Client: The target is bacterioferritin: MQGEAKVLQELNRILTRKLTAINQYFLHARMYKNWGFDVLNSTIYKASIEEMKHADVIIERLLFLGGIPNLQDLGKLYIGEDPREMLELDHKVQNADVEAIREAIQHCEQHRDYVTRDQLSTLLDQQEEHLDWLETQLDLINQLGISTYLQTKLHKES

The starting binder is: MTEAERFLRVLQAIANKQGNEEAARLLVEIVKDDRDPDTFEYARFLARMLGKSDEFEKELGPFFRR

A model of the two together, with the target as the first chain:
């Protein structure tokens, strides 16, 4: 099936963002693991896996529509030096990705690609959940201070 | 070379669009040295980004079979 050129373009733009997020979140998760923040490691690694599942959905849709997935188009990685900065950078990436999906949904509707729109809507819901989690963590840091916040992230449970 | 250094070299190959064969071999080495399922899933995804999924899965067939 041949998809609309703008829809294919938007899908590849989102794919690049997903590939970037996958790698940024994985590297942050391994930094948390190295420092002993097991709760943050577990949560952020799981977020990287969810982004991989999102990328798979986009790749499959691109191929169905006769497009070519740009698997080596990797964006800039924003790697923080401490947990507060890492959460802030992840929040910035996730916020931009949510806006990109909203724009792609608008183009899908303009071109009557309702199947792609519905698939992106499912991804959007999952991305908003992670964005909310990130905002909650940053709010907790502001309320508790970084040292107290990080004490709650050392061990999942003995 | 540590696991983190090996992953960074793979990411460099992806970003530079060069050395995909060597990067794919490095991913196989990482998975053989680190049996963590999370490491496996990430390495598998990077192999897709390199265009080397078939080679990666062939070298690690037993790992895919449970």
């Amino acid at each position: 099936m041949q998809g609309e050129a703008k829809v294919l373009q938007e899908l590849n733009r989102i794919l690049t963002r997903k590939l970037t997020a996958i790698n940024q979140y994985f590297l942050h998760a391994r930094m948390y693991k190295n420092w002993g923040f097991d709760v943050l490691n577990s949560t952020i690694y799981k977020a990287s896996i969810e982004e991989m599942k999102h990328a798979d959905v986009i790749i499959e849709r691109l191929l169905f529509l006769g497009g070519i997935p740009n698997l080596q188009d990797l964006g800039k990685l924003y790697i923080g030096e401490d947990p507060r900065e890492m959460l802030e950078l992840d929040h910035k990436v996730q916020n931009a990705d949510v806006e990109a999906i909203r724009e792609a949904i608008q183009h899908c509707e303009q071109h009557r690609d309702y199947v792609t729109r519905d698939q992106l809507s499912t991804l959007l819901d999952q991305q908003e959940e992670h964005l909310d989690w990130l905002e909650t963590q940053l709010d907790l840091i502001n309320q508790l201070g970084i040292s107290t916040y990080l004490q709650t992230k050392l061990h999942k449970e003995s | 070379m540590t696991e983190a250094e090996r992953f960074l070299r793979v990411l460099q190959a992806i970003a530079n669009k060069q050395g995909n064969e060597e990067a794919a071999r490095l991913l196989v080495e990482i998975v053989k040295d680190d049996r963590d399922p999370d490491t496996f899933e990430y390495a598998r995804f990077l192999a897709r980004m390199l265009g080397k999924s078939d080679e990666f899965e062939k070298e690690l067939g037993p790992f895919f079979r449970r």

Consultant: All structures and outcomes here are computed predictions, not measurements.

Client: The first round gives the binder valine in place of Ile14, arginine in place of Glu41 and methionine in place of Phe45. What do the originals touch?

Consultant: Ile14 rests on target Leu74, Glu41 grazes Tyr45, Ile49 and Met52, and Phe45 lies against Leu19, Ile22, Met52 and Ala55. Predicted affinity is lower. No reliable binding arrangement emerges, and the substitutions cannot be judged separately.

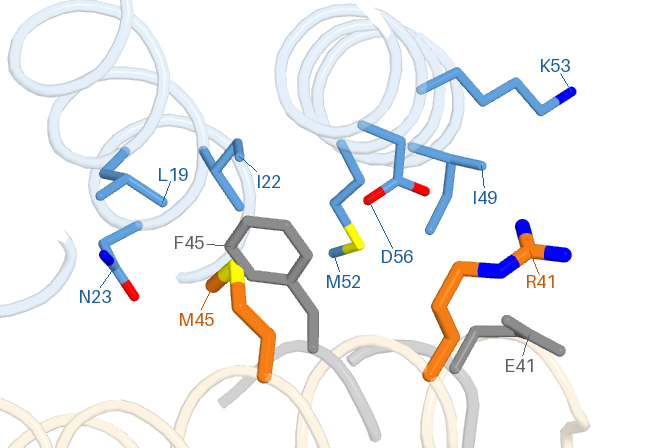
Methionine in place of Phe45 and arginine in place of Glu41 near target Ile22 and Met52, with old side chains gray, new ones orange and target residues blue. Here and below, any dashes link polar atoms that lie close in one sampled model; the text counts only contacts that most of the models share.

Client: What about valine in place of Tyr42?

Consultant: This third-helix tyrosine contacts target Ile22, Asn23, Phe26 and Met52, hydrogen-bonding to Asn23. Valine is predicted to be harmful. The binder's placement becomes uncertain, perhaps because this design depends on the ring and its hydroxyl.

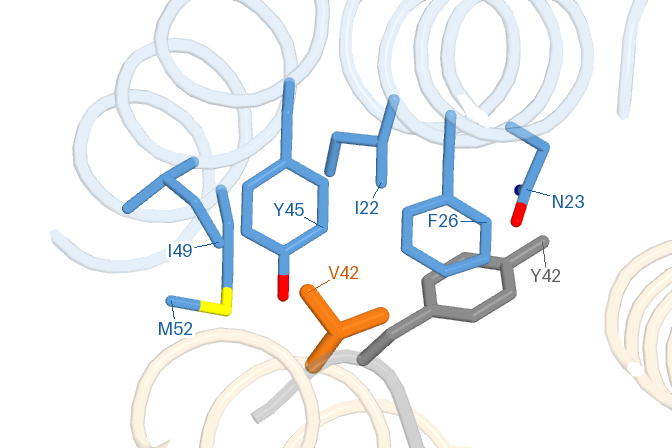
Valine in place of Tyr42, near target Ile22, Asn23 and Phe26.

Client: And lysine in place of Ala15?

Consultant: That loop alanine has no consistent partner. The variant ranks higher and becomes the baseline. Lysine brushes target Leu74, Gly75 and Lys76, so its length probably helps it reach that loop.

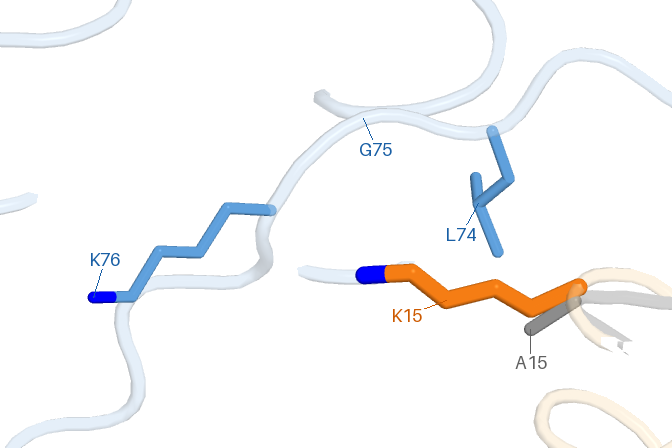
Lysine in place of Ala15, near target Leu74, Gly75 and Lys76.

Client: Phenylalanine in place of Tyr42?

Consultant: Tyrosine brings both ring packing and the hydrogen bond to target Asn23. This version underperforms in silico. Phenylalanine still meets Ile22, Phe26 and Met52 but loses Asn23, suggesting that a polar partner there matters.

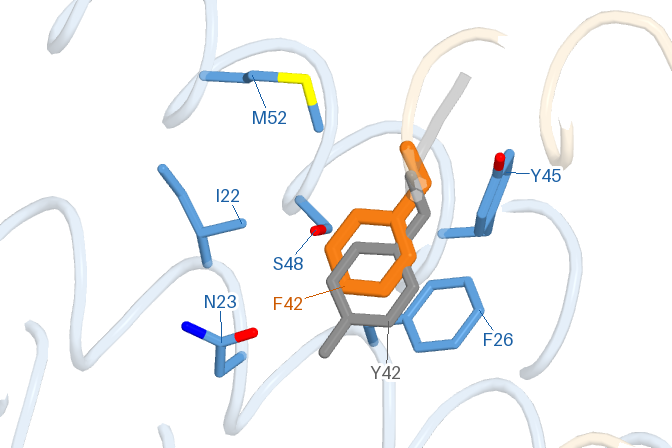
Phenylalanine in place of Tyr42, near target Asn23 and Phe26.

Client: How about leucine in place of Ile14, aspartate in place of Asn20 and arginine in place of Met49?

Consultant: Ile14 now leans on target Gln72, which Asn20 skims, while Met49 covers Leu19. Predicted affinity is far lower, with no dependable placement. A charge beside nonpolar Leu19 could be costly, but any of the three may be responsible.

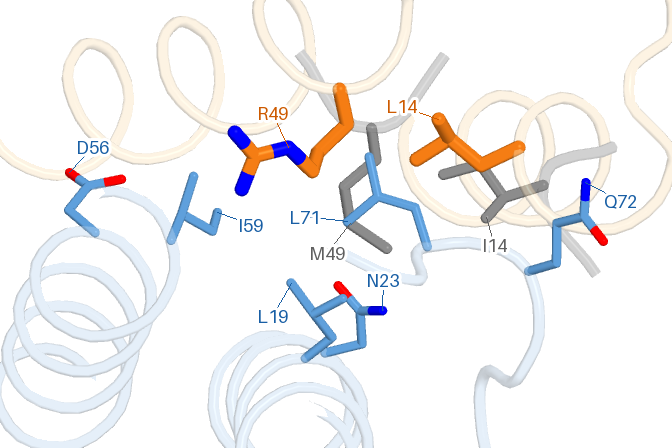
Arginine in place of Met49 and leucine in place of Ile14, near target Leu19 and Gln72.

Client: Isoleucine in place of Asp36?

Consultant: This loop aspartate forms a salt bridge with target Lys33. The substitution is predicted to be harmless, and the baseline stays. Isoleucine only grazes Arg30 and Lys33, so the bridge seems dispensable.

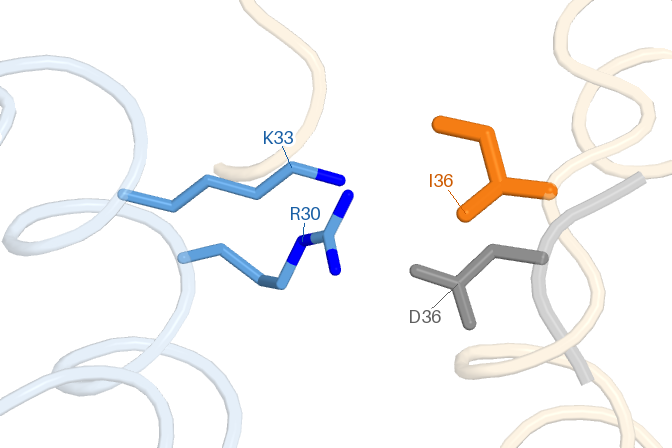
Isoleucine in place of Asp36, near target Arg30 and Lys33.

Client: What of methionine in place of Leu8, glutamate in place of Lys17 and leucine in place of Phe45?

Consultant: Leu8 touches target Leu27, Lys17 touches Gln72, and Phe45 covers the nonpolar patch around Leu19. The combination is predicted to bind more weakly. Met8 keeps Leu27, Glu17 finds no partner, and Leu45 contacts only Ile49 and Met52. Despite some new contacts elsewhere, binder Tyr42 stops packing against Asn23. Poorer coverage of the patch is one possible cause.

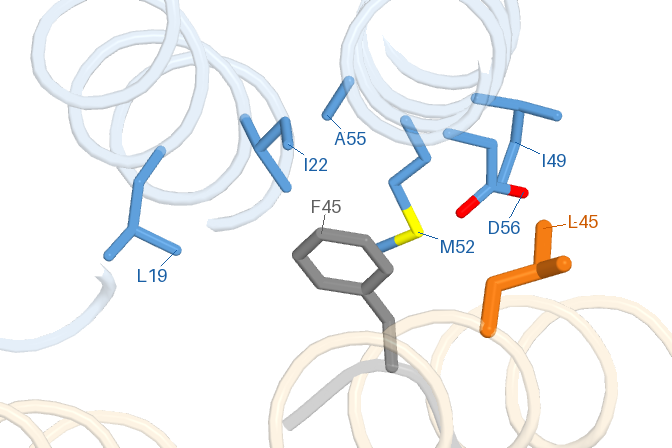
Leucine in place of Phe45, near target Leu19, Ile49 and Met52.

Client: Valine in place of Ala4?

Consultant: This first-helix alanine makes no lasting target contact. Valine outperforms it in silico and joins the baseline. It lightly touches target Leu27 and Arg30, plausibly adding nonpolar surface at the interface's edge.

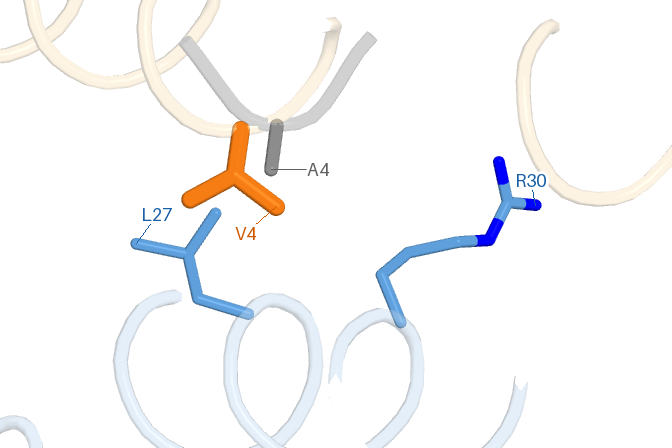
Valine in place of Ala4, near target Leu27 and Arg30.

Client: Threonine in place of Leu50?

Consultant: Leu50 just reaches target Gln72. The design ranks lower. Threonine keeps that faint contact, but binder Lys15 loses a hydrogen bond to target Leu74's backbone. The effect may be indirect, since threonine suits helices less well.

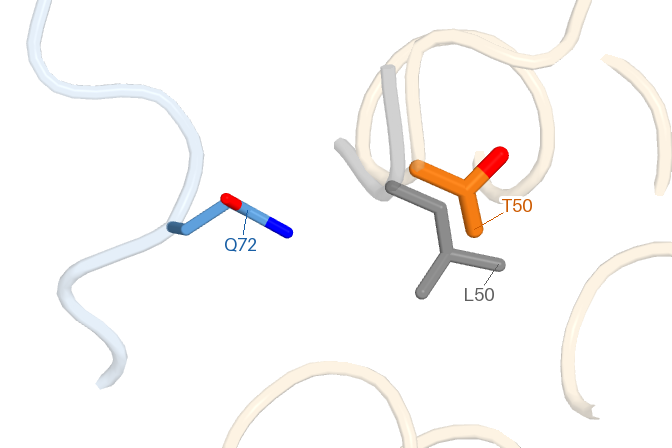
Threonine in place of Leu50, near target Gln72.

Client: What happens with glutamine in place of Asp38, glutamine in place of Leu46 and leucine in place of Met49?

Consultant: In the third helix, Asp38 touches and hydrogen-bonds to target Tyr45, Leu46 skims Asn23, and Met49 sits on Leu19. Predicted affinity is much higher, and all three enter the baseline. Gln38 hydrogen-bonds to Arg30 and Asn41 while resting on Tyr45, Gln46 hydrogen-bonds to Asn23, and Leu49 brushes Leu19, Ile59 and Leu71. Binder Glu3 and Phe7 gain contacts too, while Lys15 trades its hydrogen bond to target Leu74 for packing. Amides can both donate and accept hydrogen bonds, which may suit these polar sites, though no substitution earns individual credit.

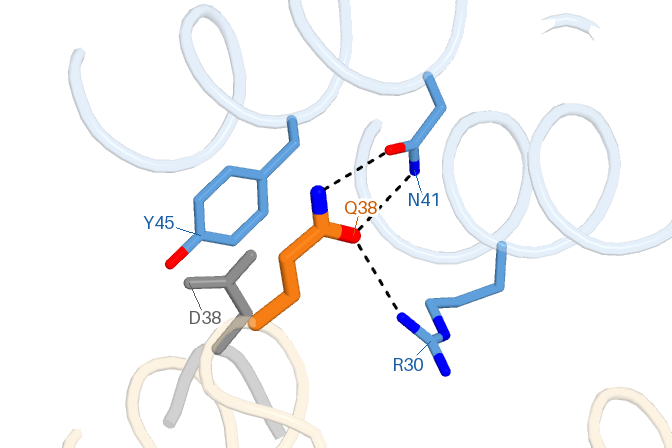
Glutamine in place of Asp38, near target Arg30, Asn41 and Tyr45.

Client: Glutamine in place of Leu8?

Consultant: Leu8 now only grazes target Leu27. Predicted affinity is essentially unchanged, so leucine stays. Glutamine has no regular partner, suggesting this position contributes little.

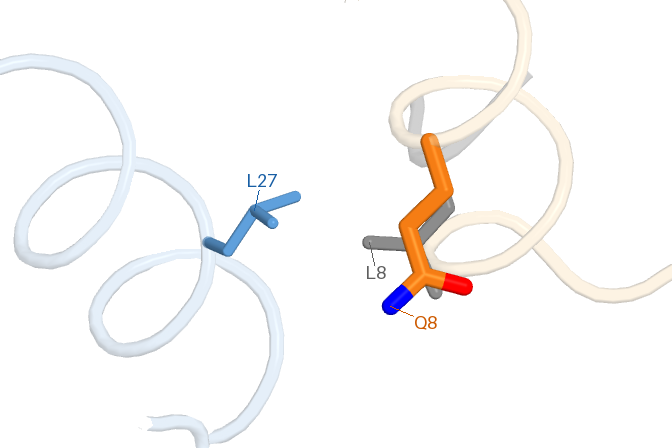
Glutamine in place of Leu8, near target Leu27.

Client: Arginine in place of Lys17?

Consultant: Lys17 has no persistent target contact in this baseline. The two rank about equally, and lysine remains. Arginine's slight touch on target Gln72 apparently adds little.

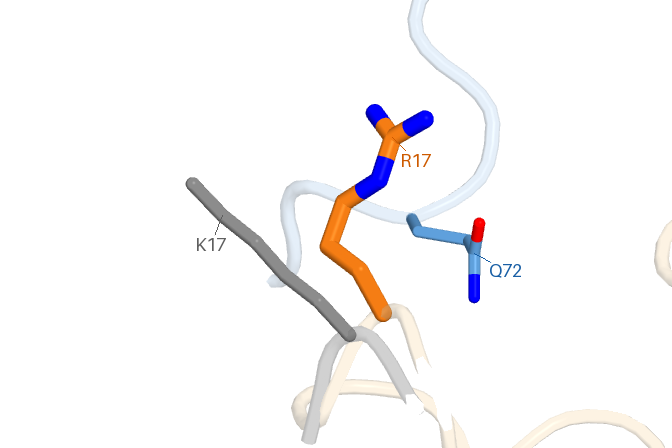
Arginine in place of Lys17, near target Gln72.

Client: And threonine in place of Val4, aspartate in place of Phe7 and tyrosine in place of Phe45?

Consultant: All are nonpolar contacts: Val4 with target Met31, Phe7 with Phe26 and Leu27, and Phe45 with Leu19, Ile22 and Met52. The variant is predicted to bind far more weakly. Thr4 hardly reaches Met31. Asp7 forms a salt bridge with Arg30 but leaves Phe26, while binder Asp36 and Gln38 lose their bonds to Arg30. Tyr45 hydrogen-bonds to Asp56 and Met52's backbone but leaves Leu19. The new polar bonds probably cannot repay the lost packing and displaced partners.

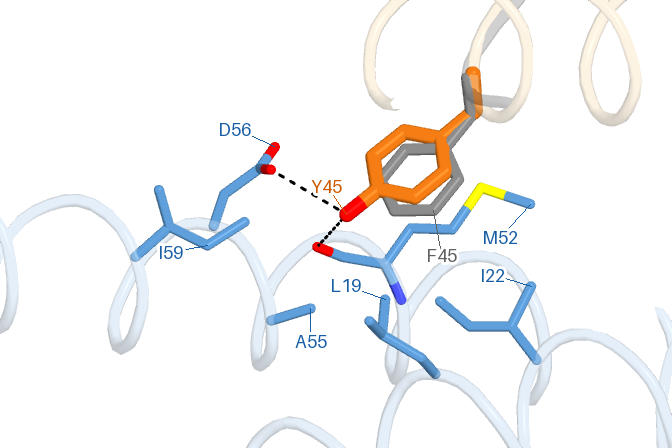
Tyrosine in place of Phe45, near target Leu19, Met52 and Asp56.

Client: Valine in place of Glu3, glutamine in place of Leu8 and asparagine in place of Thr39?

Consultant: Glu3 has a salt bridge with target Arg30, Leu8 skims Leu27, and Thr39 skims Phe26 and Arg30. The set is predicted to be harmless, leaving the baseline unchanged. Val3 loses contact, Gln8 rests on Leu27, and Asn39 hydrogen-bonds to Arg30, possibly offsetting the lost bridge.

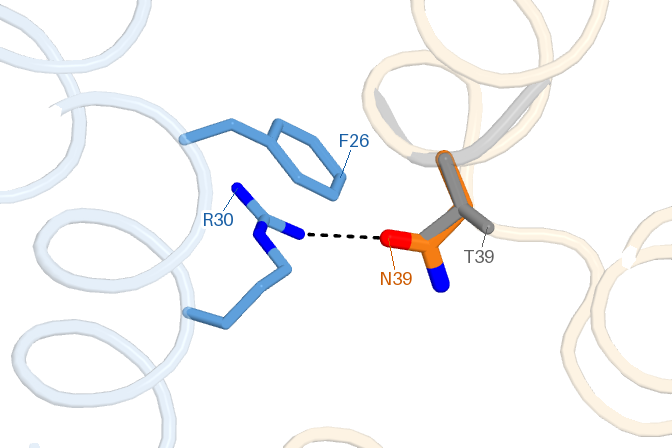
Asparagine in place of Thr39, near target Phe26 and Arg30.

Client: What about valine in place of Tyr42 on this baseline?

Consultant: Tyr42 still contacts target Ile22, Phe26 and Met52 and hydrogen-bonds to Asn23. This time the variant ranks about level, though it is not kept. Valine retains Phe26 and Met52, and other contacts shift. Binder Gln46 now offers Asn23 another partner, which may explain the tolerance, but other substitutions have accumulated too.

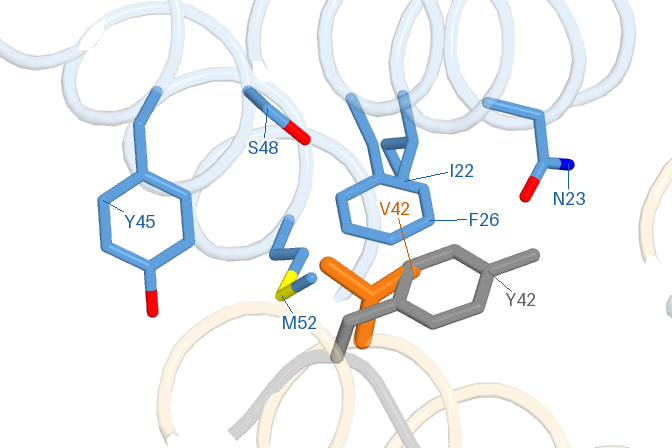
Valine in place of Tyr42, near target Phe26 and Met52.

Client: Asparagine in place of Thr39 alone?

Consultant: Threonine lightly touches target Phe26 and Arg30. Predicted affinity holds steady, so it stays. Asparagine hydrogen-bonds to Arg30, while binder Tyr42 loses Ile22. Arg30 already has several partners and may gain little from another.

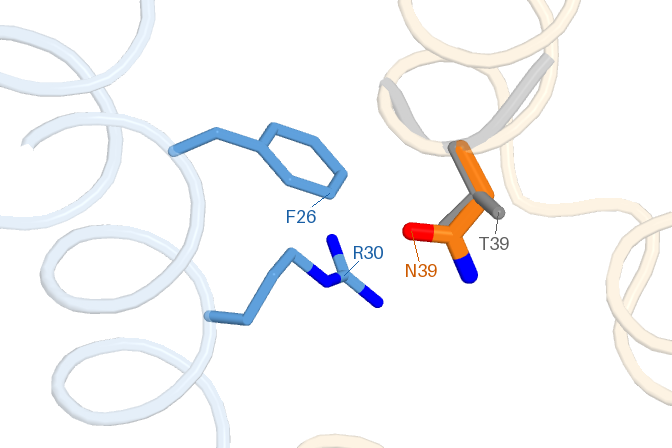
Asparagine in place of Thr39, near target Phe26 and Arg30.

Client: Arginine in place of Lys32?

Consultant: This second-helix lysine does not engage the target. The substitution is neutral in silico and is not adopted. Arginine makes no stable contact either.

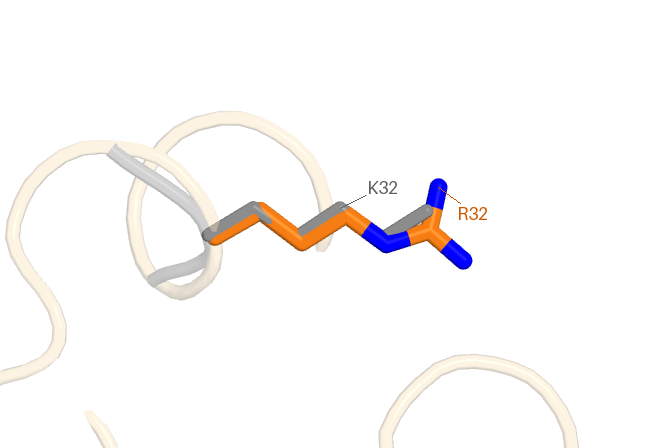
Arginine in place of Lys32, with no target residue close enough to draw.

Client: Glutamine in place of Arg66?

Consultant: The terminal arginine has no regular target partner. The ranking scarcely moves, and the baseline stands. Glutamine likewise stays off the interface, which probably explains it.

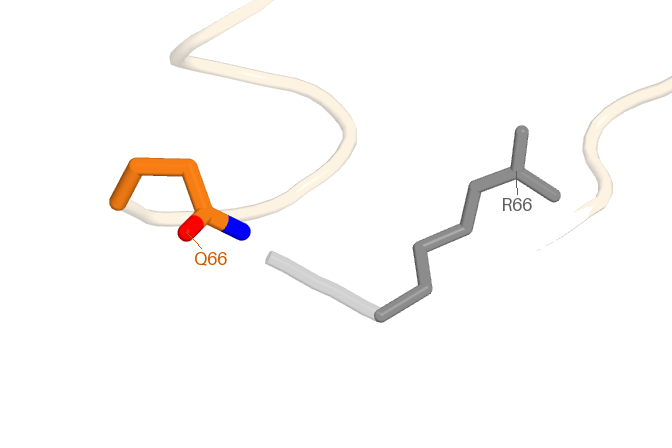
Glutamine in place of Arg66, with the old binder overlaid on the new pose and no target residue nearby.

Client: Which design is best overall?

Consultant: The one carrying Val4, Lys15, Gln38, Gln46 and Leu49. It ranks far higher than the start, with a confidently predicted interface: MTEVERFLRVLQAIKNKQGNEEAARLLVEIVKDDRDPQTFEYARFQARLLGKSDEFEKELGPFFRR

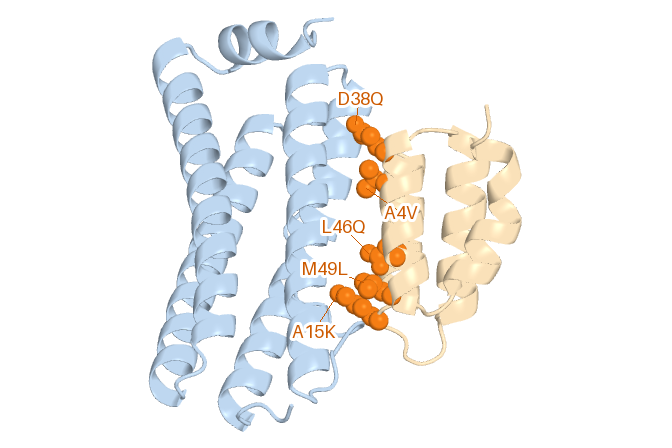
The final complex, with target pale blue, binder pale orange and substituted side chains as orange spheres.

Client: What does this target want from a binder?

Consultant: The predictions favor nonpolar packing bordered by hydrogen bonds. Binder Phe45 covers target Leu19, Ile22 and Met52, Phe7 covers Phe26 and Leu27, and Val4 meets Met31. Tyr42 combines packing with a bond to Asn23, though it seems less critical once the glutamines are present. Glutamines at binder positions 38 and 46 engage target Arg30, Asn41 and Asn23, favored as a set with Leu49. Ile14 and the long Lys15 reach the target loop at Gln72 and Leu74.

The predictions discourage trading nonpolar packing for polar bonds, or replacing Phe45 or Ile14, although that evidence comes from combined substitutions. Threonine at binder position 50 is also disfavored, as is losing Tyr42's hydroxyl when Asn23 has no other bonding partner. Binder positions 8, 17, 32, 36, 39 and 66 tolerate the single substitutions tried, with no predicted gain.